The target is bacterial large ribosomal subunit protein uL29.

Target sequence: MKTTELRALSREELTAKGTDAREEIFRLRLQQSTGSLEKPSRLAELRKLVARVETLLREADLGIGAGEKRGKNKKEKA

Starting minibinder sequence: QRFLSRRSRRRAIRRARTAFESFLEFYEEYVDNPERQTPSSRELLDQWYSVVLSQLEEIGDYEKLEILRRLYREVQ

Folding the sequences together gives this model.
Amino acid sequence: MKTTELRALSREELTAKGTDAREEIFRLRLQQSTGSLEKPSRLAELRKLVARVETLLREADLGIGAGEKRGKNKKEKA
Amino acid sequence: QRFLSRRSRRRAIRRARTAFESFLEFYEEYVDNPERQTPSSRELLDQWYSVVLSQLEEIGDYEKLEILRRLYREVQ
Repeated sequence: MKTTELRALSREELTAKGTDAREEIFRLRLQQSTGSLEKPSRLAELRKLVARVETLLREADLGIGAGEKRGKNKKEKA
Repeated sequence: QRFLSRRSRRRAIRRARTAFESFLEFYEEYVDNPERQTPSSRELLDQWYSVVLSQLEEIGDYEKLEILRRLYREVQ
């Protein structure tokens, strides 16, 4: 799910999404431990999803990103 | 069963240790968050327990087996 789609979710929906993703991560880790995990890339996808959800929840708690992007430079574009 | 080659035994020990540590991580999250103690998460806890139990038995790690069984009894 893209970050733009996640931004449309309420705080409660984001929290549920993160909780569900974390449980699925534990489920896939169990499959990996038993050698039955067919799609290792799914684990990576879920970890990215959790990271996106956590970032959005933190931004919401801080009031950052409500309607506008931060001017935070990750790269030197300027 | 208990007479694995040296290489296979080291691999089995590492796997069991990793699985036990993963179980402890999940268990801690499970008990610390009562609102997340759903039938689905309970089933996952039971599955983790079964896998870790089997792997610890394979290598004969009786200390971790005792810890595992005690923790599991606490959530019955």

The complexes described here are computer models, and every binding outcome is predicted from them rather than measured.

The Trp48Ala variant seems, by prediction, to bind the target far less strongly than its parent, the starting design. Trp48, on the binder's second helix, hydrogen bonds to the backbone of target Phe26 and rests against target Arg29 and Leu30. Alanine has neither the polar group nor the broad ring for this, which may be why the variant finds no reliable placement on the target. The edit is dropped.

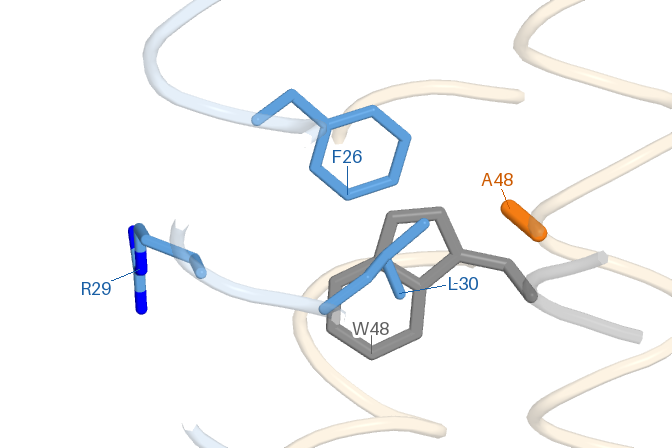
Trp48Ala is shown with the old side chain in gray, the new one in orange and target Phe26, Arg29 and Leu30 in blue. In every panel, a dashed line is a polar contact in that particular model; only those that persist from model to model count as bonds in the text.

For the Leu44Trp variant, predicted binding deteriorates sharply. Binder Leu44 sits one helical turn before Trp48 and lies against target Phe26 and Arg27. With tryptophan there, the modelled complex becomes uncertain. The side chain is still hydrophobic, so the likely problem is a ring too bulky for the space, and leucine stays.

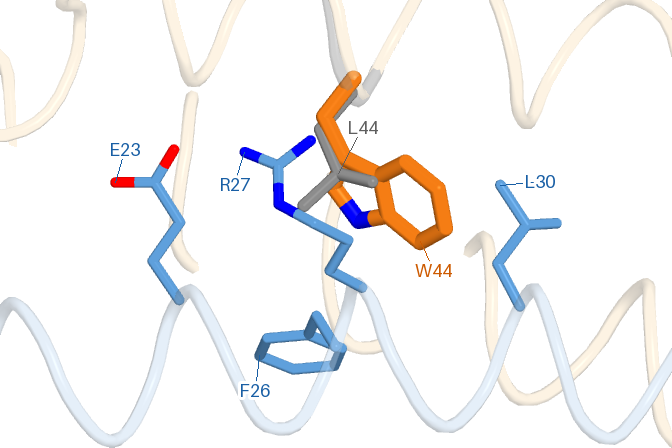
The Leu44Trp variant is laid onto the parent's pose, beside target Glu23, Phe26, Arg27 and Leu30.

With Trp48Val, affinity is expected to fall a long way. Valine keeps some hydrophobic character, but it is short and its side chain cannot hydrogen bond to the backbone of target Phe26. No dependable binding mode emerges, suggesting that a small nonpolar group cannot stand in for the ring. The parent is unchanged.

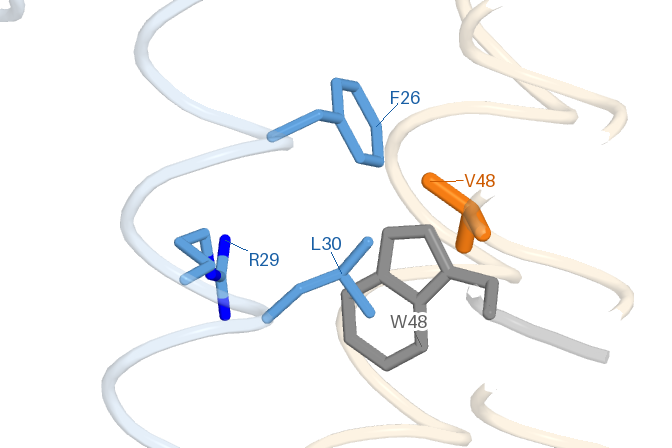
Trp48Val is shown with target Phe26, Arg29 and Leu30.

Ser41Trp improves modelled binding over the parent. Ser41, on the binder's second helix, only grazes target Glu23, whereas tryptophan spreads across target Thr19, Arg22 and Glu23. Even charged residues have carbon-rich stems that a flat ring can cover, and this added packing plausibly outweighs the loss of the hydrogen bond from binder Ser40 to target Arg27. This variant becomes the parent.

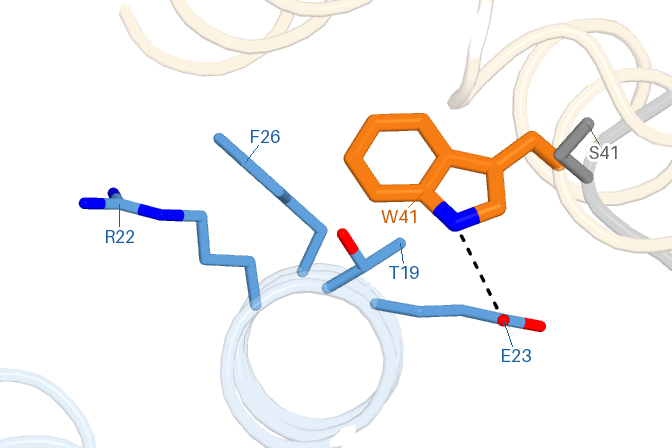
Ser41Trp is shown with target Thr19, Arg22, Glu23 and Phe26.

The prediction is that Gln47His greatly weakens binding. On the binder's second helix, Gln47 just brushes target Leu30, while histidine packs against it, and binder Trp41 gains contact with target Phe26. However, binder Trp48 loses its hydrogen bond to the target Phe26 backbone, and binder Gln55 loses one to target Ser33. Fitting the rigid ring may shift the helix at the expense of those bonds. Gln47 is kept.

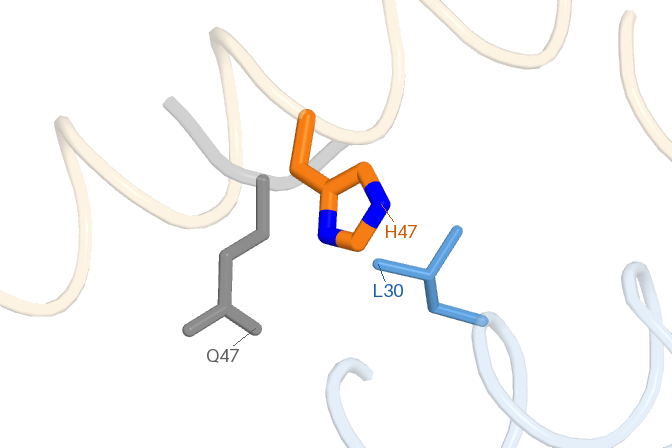
Gln47His is shown with target Leu30.

The computed effect of Trp48Thr on binding is negative. Threonine hardly reaches target Leu30 and gives up both the packing against target Arg29 and the hydrogen bond to the target Phe26 backbone. The bond from binder Gln55 to target Ser33 also goes. A hydroxyl on so short a side chain apparently cannot do the indole's job, and the edit is discarded.

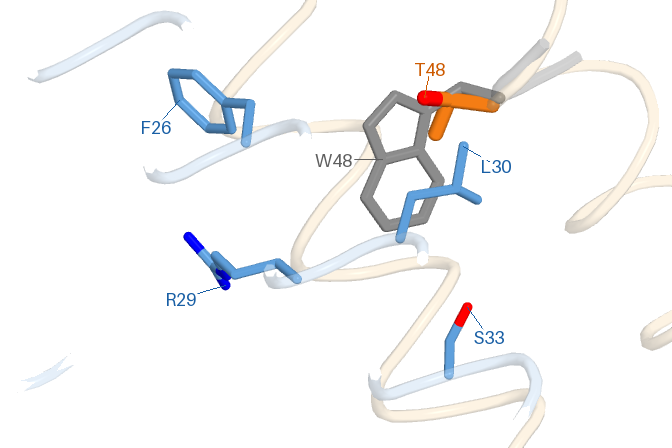
Trp48Thr is shown with target Phe26, Arg29, Leu30 and Ser33.

In the models, the Leu44Arg variant appears to bind much more weakly than the parent. The parent's Leu44 nestles among target Glu23, Phe26 and Arg27, but the variant has no convincing docked arrangement. A long, charged side chain probably suits this snug site poorly, especially beside the positive charge of target Arg27. Leucine is retained.

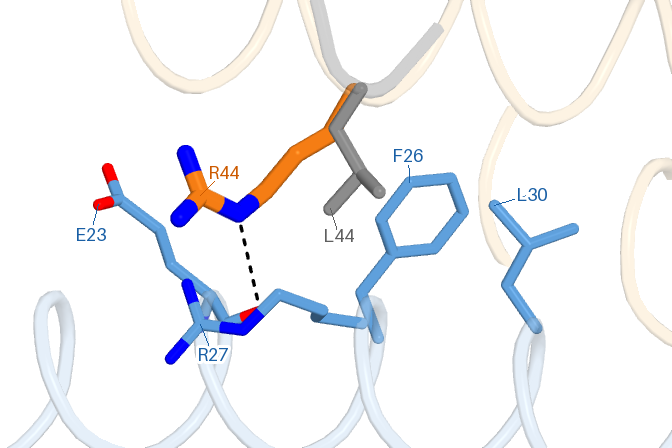
Leu44Arg is shown with target Glu23, Phe26, Arg27 and Leu30.

For the Glu29Trp variant, computed binding worsens greatly. Glu29, on the binder's first helix, lies against target Phe26. Although tryptophan might seem a natural partner for that ring, the resulting complex is too uncertain to read contacts from. Added bulk or the loss of negative charge near target Arg22 could be responsible, and this variant cannot separate them. Glu29 stays.

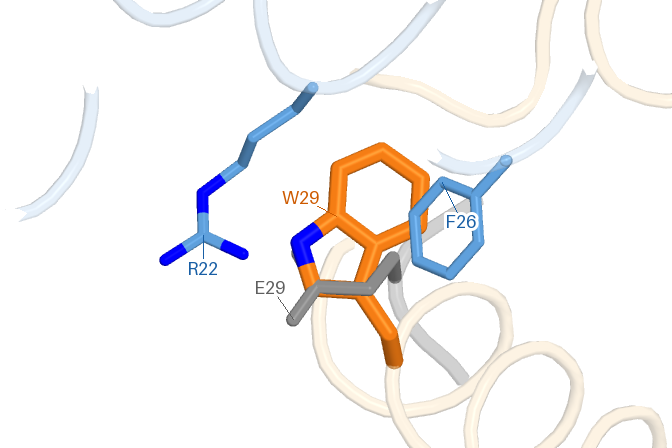
Glu29Trp is shown with target Arg22 and Phe26.

With Leu44Ile, affinity is predicted to decrease. Isoleucine touches target Glu23, Phe26 and Arg27 just as leucine does, and binder Trp41 adds contact with target Phe26, so the contacts do not explain the loss. Branching next to the backbone may fit the site or the helix less well. The edit is not carried forward.

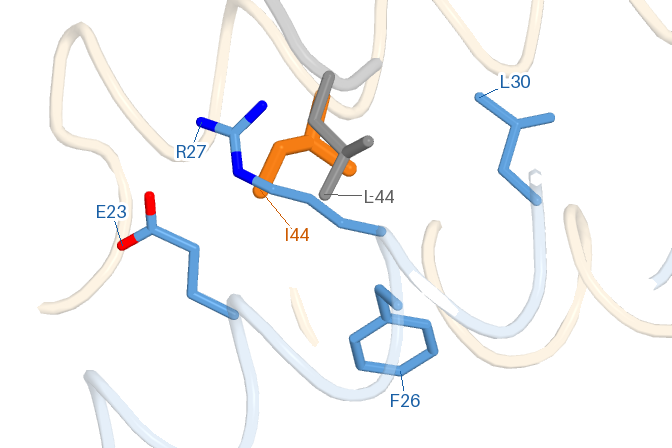
Leu44Ile is shown with target Glu23, Phe26, Arg27 and Leu30.

Leu44Val lowers modelled binding relative to the parent. Valine still meets target Phe26 and Arg27 but no longer packs against target Glu23, and binder Gln55 loses a hydrogen bond to the backbone of target Ser33. Valine branches like isoleucine and is shorter, which supports the idea that leucine's particular shape matters. The parent stands.

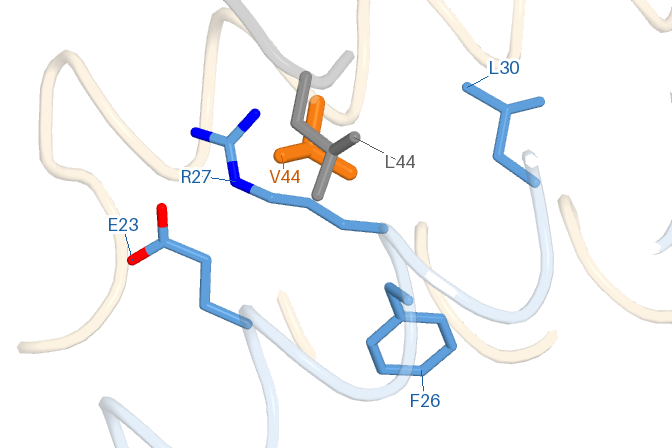
Leu44Val is shown with target Glu23, Phe26, Arg27 and Leu30.

The expectation is that Trp48Tyr leaves binding about unchanged. Tyrosine preserves the hydrogen bond to the target Phe26 backbone and the contact with target Leu30, while leaning on target Phe26 instead of Arg29. The bond from binder Gln55 to target Ser33 disappears without evident cost. Taken with alanine, valine and threonine, this suggests that the position needs a large aromatic hydrogen bond donor. With nothing gained, Trp48 remains.

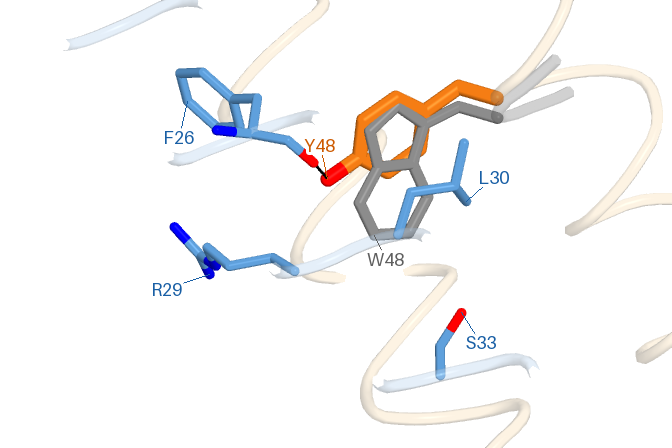
Trp48Tyr is shown with target Phe26, Arg29, Leu30 and Ser33.

The predicted effect of Ser40His on binding is negative. Ser40, early in the binder's second helix, hydrogen bonds to target Glu23, with which histidine makes only glancing contact. Binder Trp41 picks up target Phe26, and binder Gln55 loses its bond to target Ser33. The small hydroxyl seems better placed for the carboxylate than the larger ring, and serine is kept.

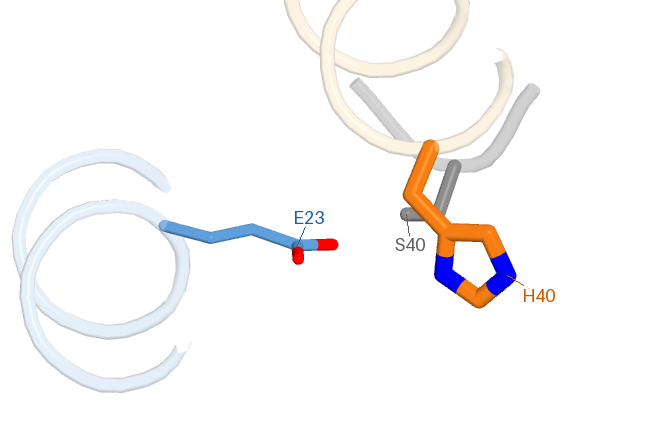
Ser40His is shown with target Glu23.

The Glu25Asp variant seems, in the models, to bind about as strongly as the parent. Glu25, on the binder's first helix, forms a salt bridge with target Arg29 and lies against target Phe26. The shorter aspartate holds the bridge but gives up the packing, and binder Gln55 again loses its bond to target Ser33. Charge may therefore matter more than length here. The parent keeps Glu25.

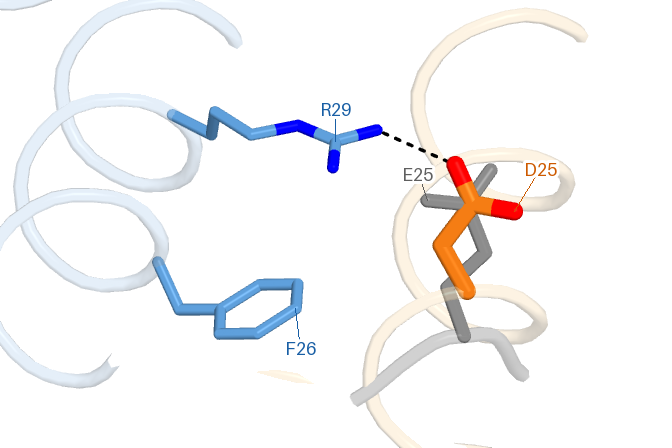
Glu25Asp is shown with target Phe26 and Arg29.

For the Leu44Asp variant, predicted binding drops steeply. Aspartate could in principle pair with target Arg27, but no trustworthy complex forms. It removes leucine's nonpolar surface from target Phe26 and would put a negative charge near target Glu23. As with arginine, a charged group appears to be a poor exchange for close hydrophobic packing, and the edit is dropped.

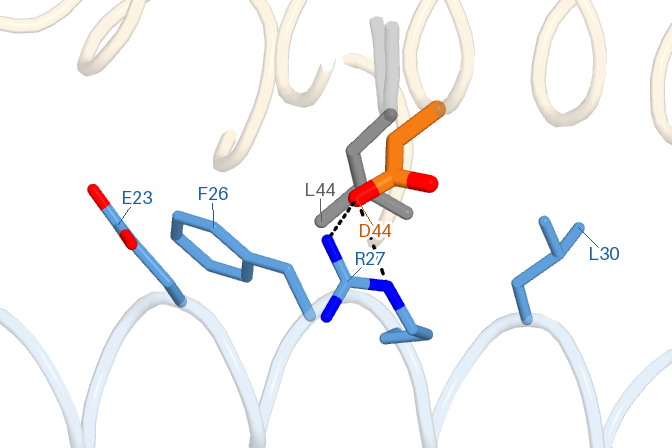
Leu44Asp is shown with target Glu23, Phe26, Arg27 and Leu30.

Phe26Leu improves computed binding over the parent. The binder's own Phe26, on its first helix, packs against the target's Phe26, and leucine maintains that contact. The gains come elsewhere: binder Glu25 adds a salt bridge to target Arg22, and binder Ser40 hydrogen bonds to target Arg27 through both side chain and backbone. The smaller residue may let the helices settle into a better position for these polar contacts. This variant, which also carries Ser41Trp, becomes the parent.

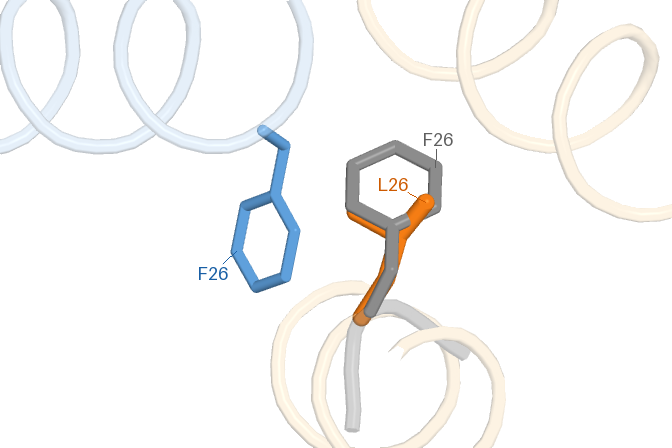
The binder edit Phe26Leu is shown with target Phe26.

Thr18Met is expected to leave binding essentially as it is. Position 18 lies on the binder's first helix, and neither threonine nor methionine makes a lasting contact with the target. The longer hydrophobic side chain presumably has nothing there to engage, and the edit is not kept.

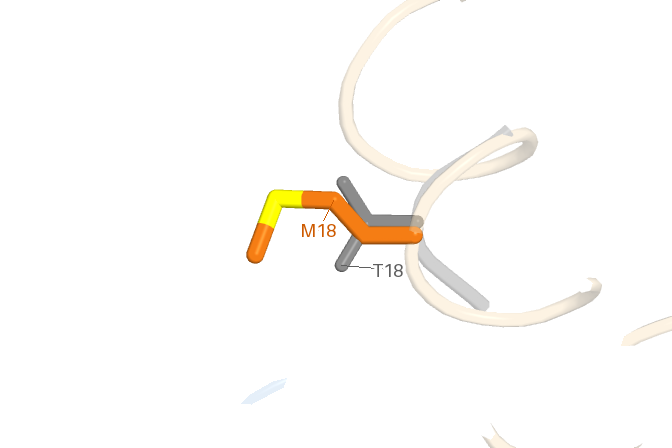
Thr18Met is shown with no target residue near enough to be drawn.

The best design overall is Ser41Trp+Phe26Leu, which has a confidently modelled interface and is predicted to bind far better than the starting design.

Final sequence: QRFLSRRSRRRAIRRARTAFESFLELYEEYVDNPERQTPSWRELLDQWYSVVLSQLEEIGDYEKLEILRRLYREVQ

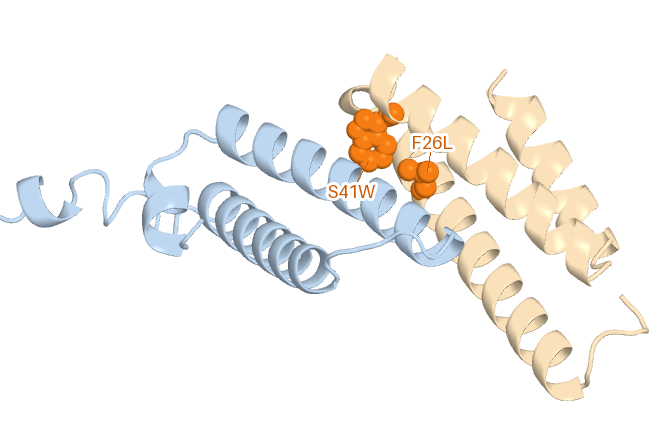
The whole final complex is shown with the target in pale blue, the binder in pale orange and the side chains from Ser41Trp+Phe26Leu as orange spheres.

The predictions favor a binder that covers the target's helical face from Thr19 to Thr34, centred on target Phe26. On the binder's second helix, this means tryptophan at 41 to span target Thr19, Arg22, Glu23 and Phe26, and leucine at 44 to fit among target Glu23, Phe26 and Arg27. Binder position 48 does best with tryptophan or tyrosine, which cover target Leu30 and hydrogen bond to the target backbone. On the first helix, leucine is preferred to phenylalanine at binder position 26.

Around this core, the models favor serine at binder position 40 for target Glu23 and Arg27, either acidic residue at 25 for target Arg29, and glutamate over tryptophan at 29, where it finally pairs with target Arg22. Binder Ser22, Arg36, Val51 and Gln55 also touch the target, but their preferences are untested. The predictions argue against small side chains at binder position 48, against bulky, charged or beta-branched ones at 44, and against histidine at 40 or 47. Added bulk pays off at 41, where there appears to be uncovered target surface, and costs heavily at 29 and 44, which already lie against the target.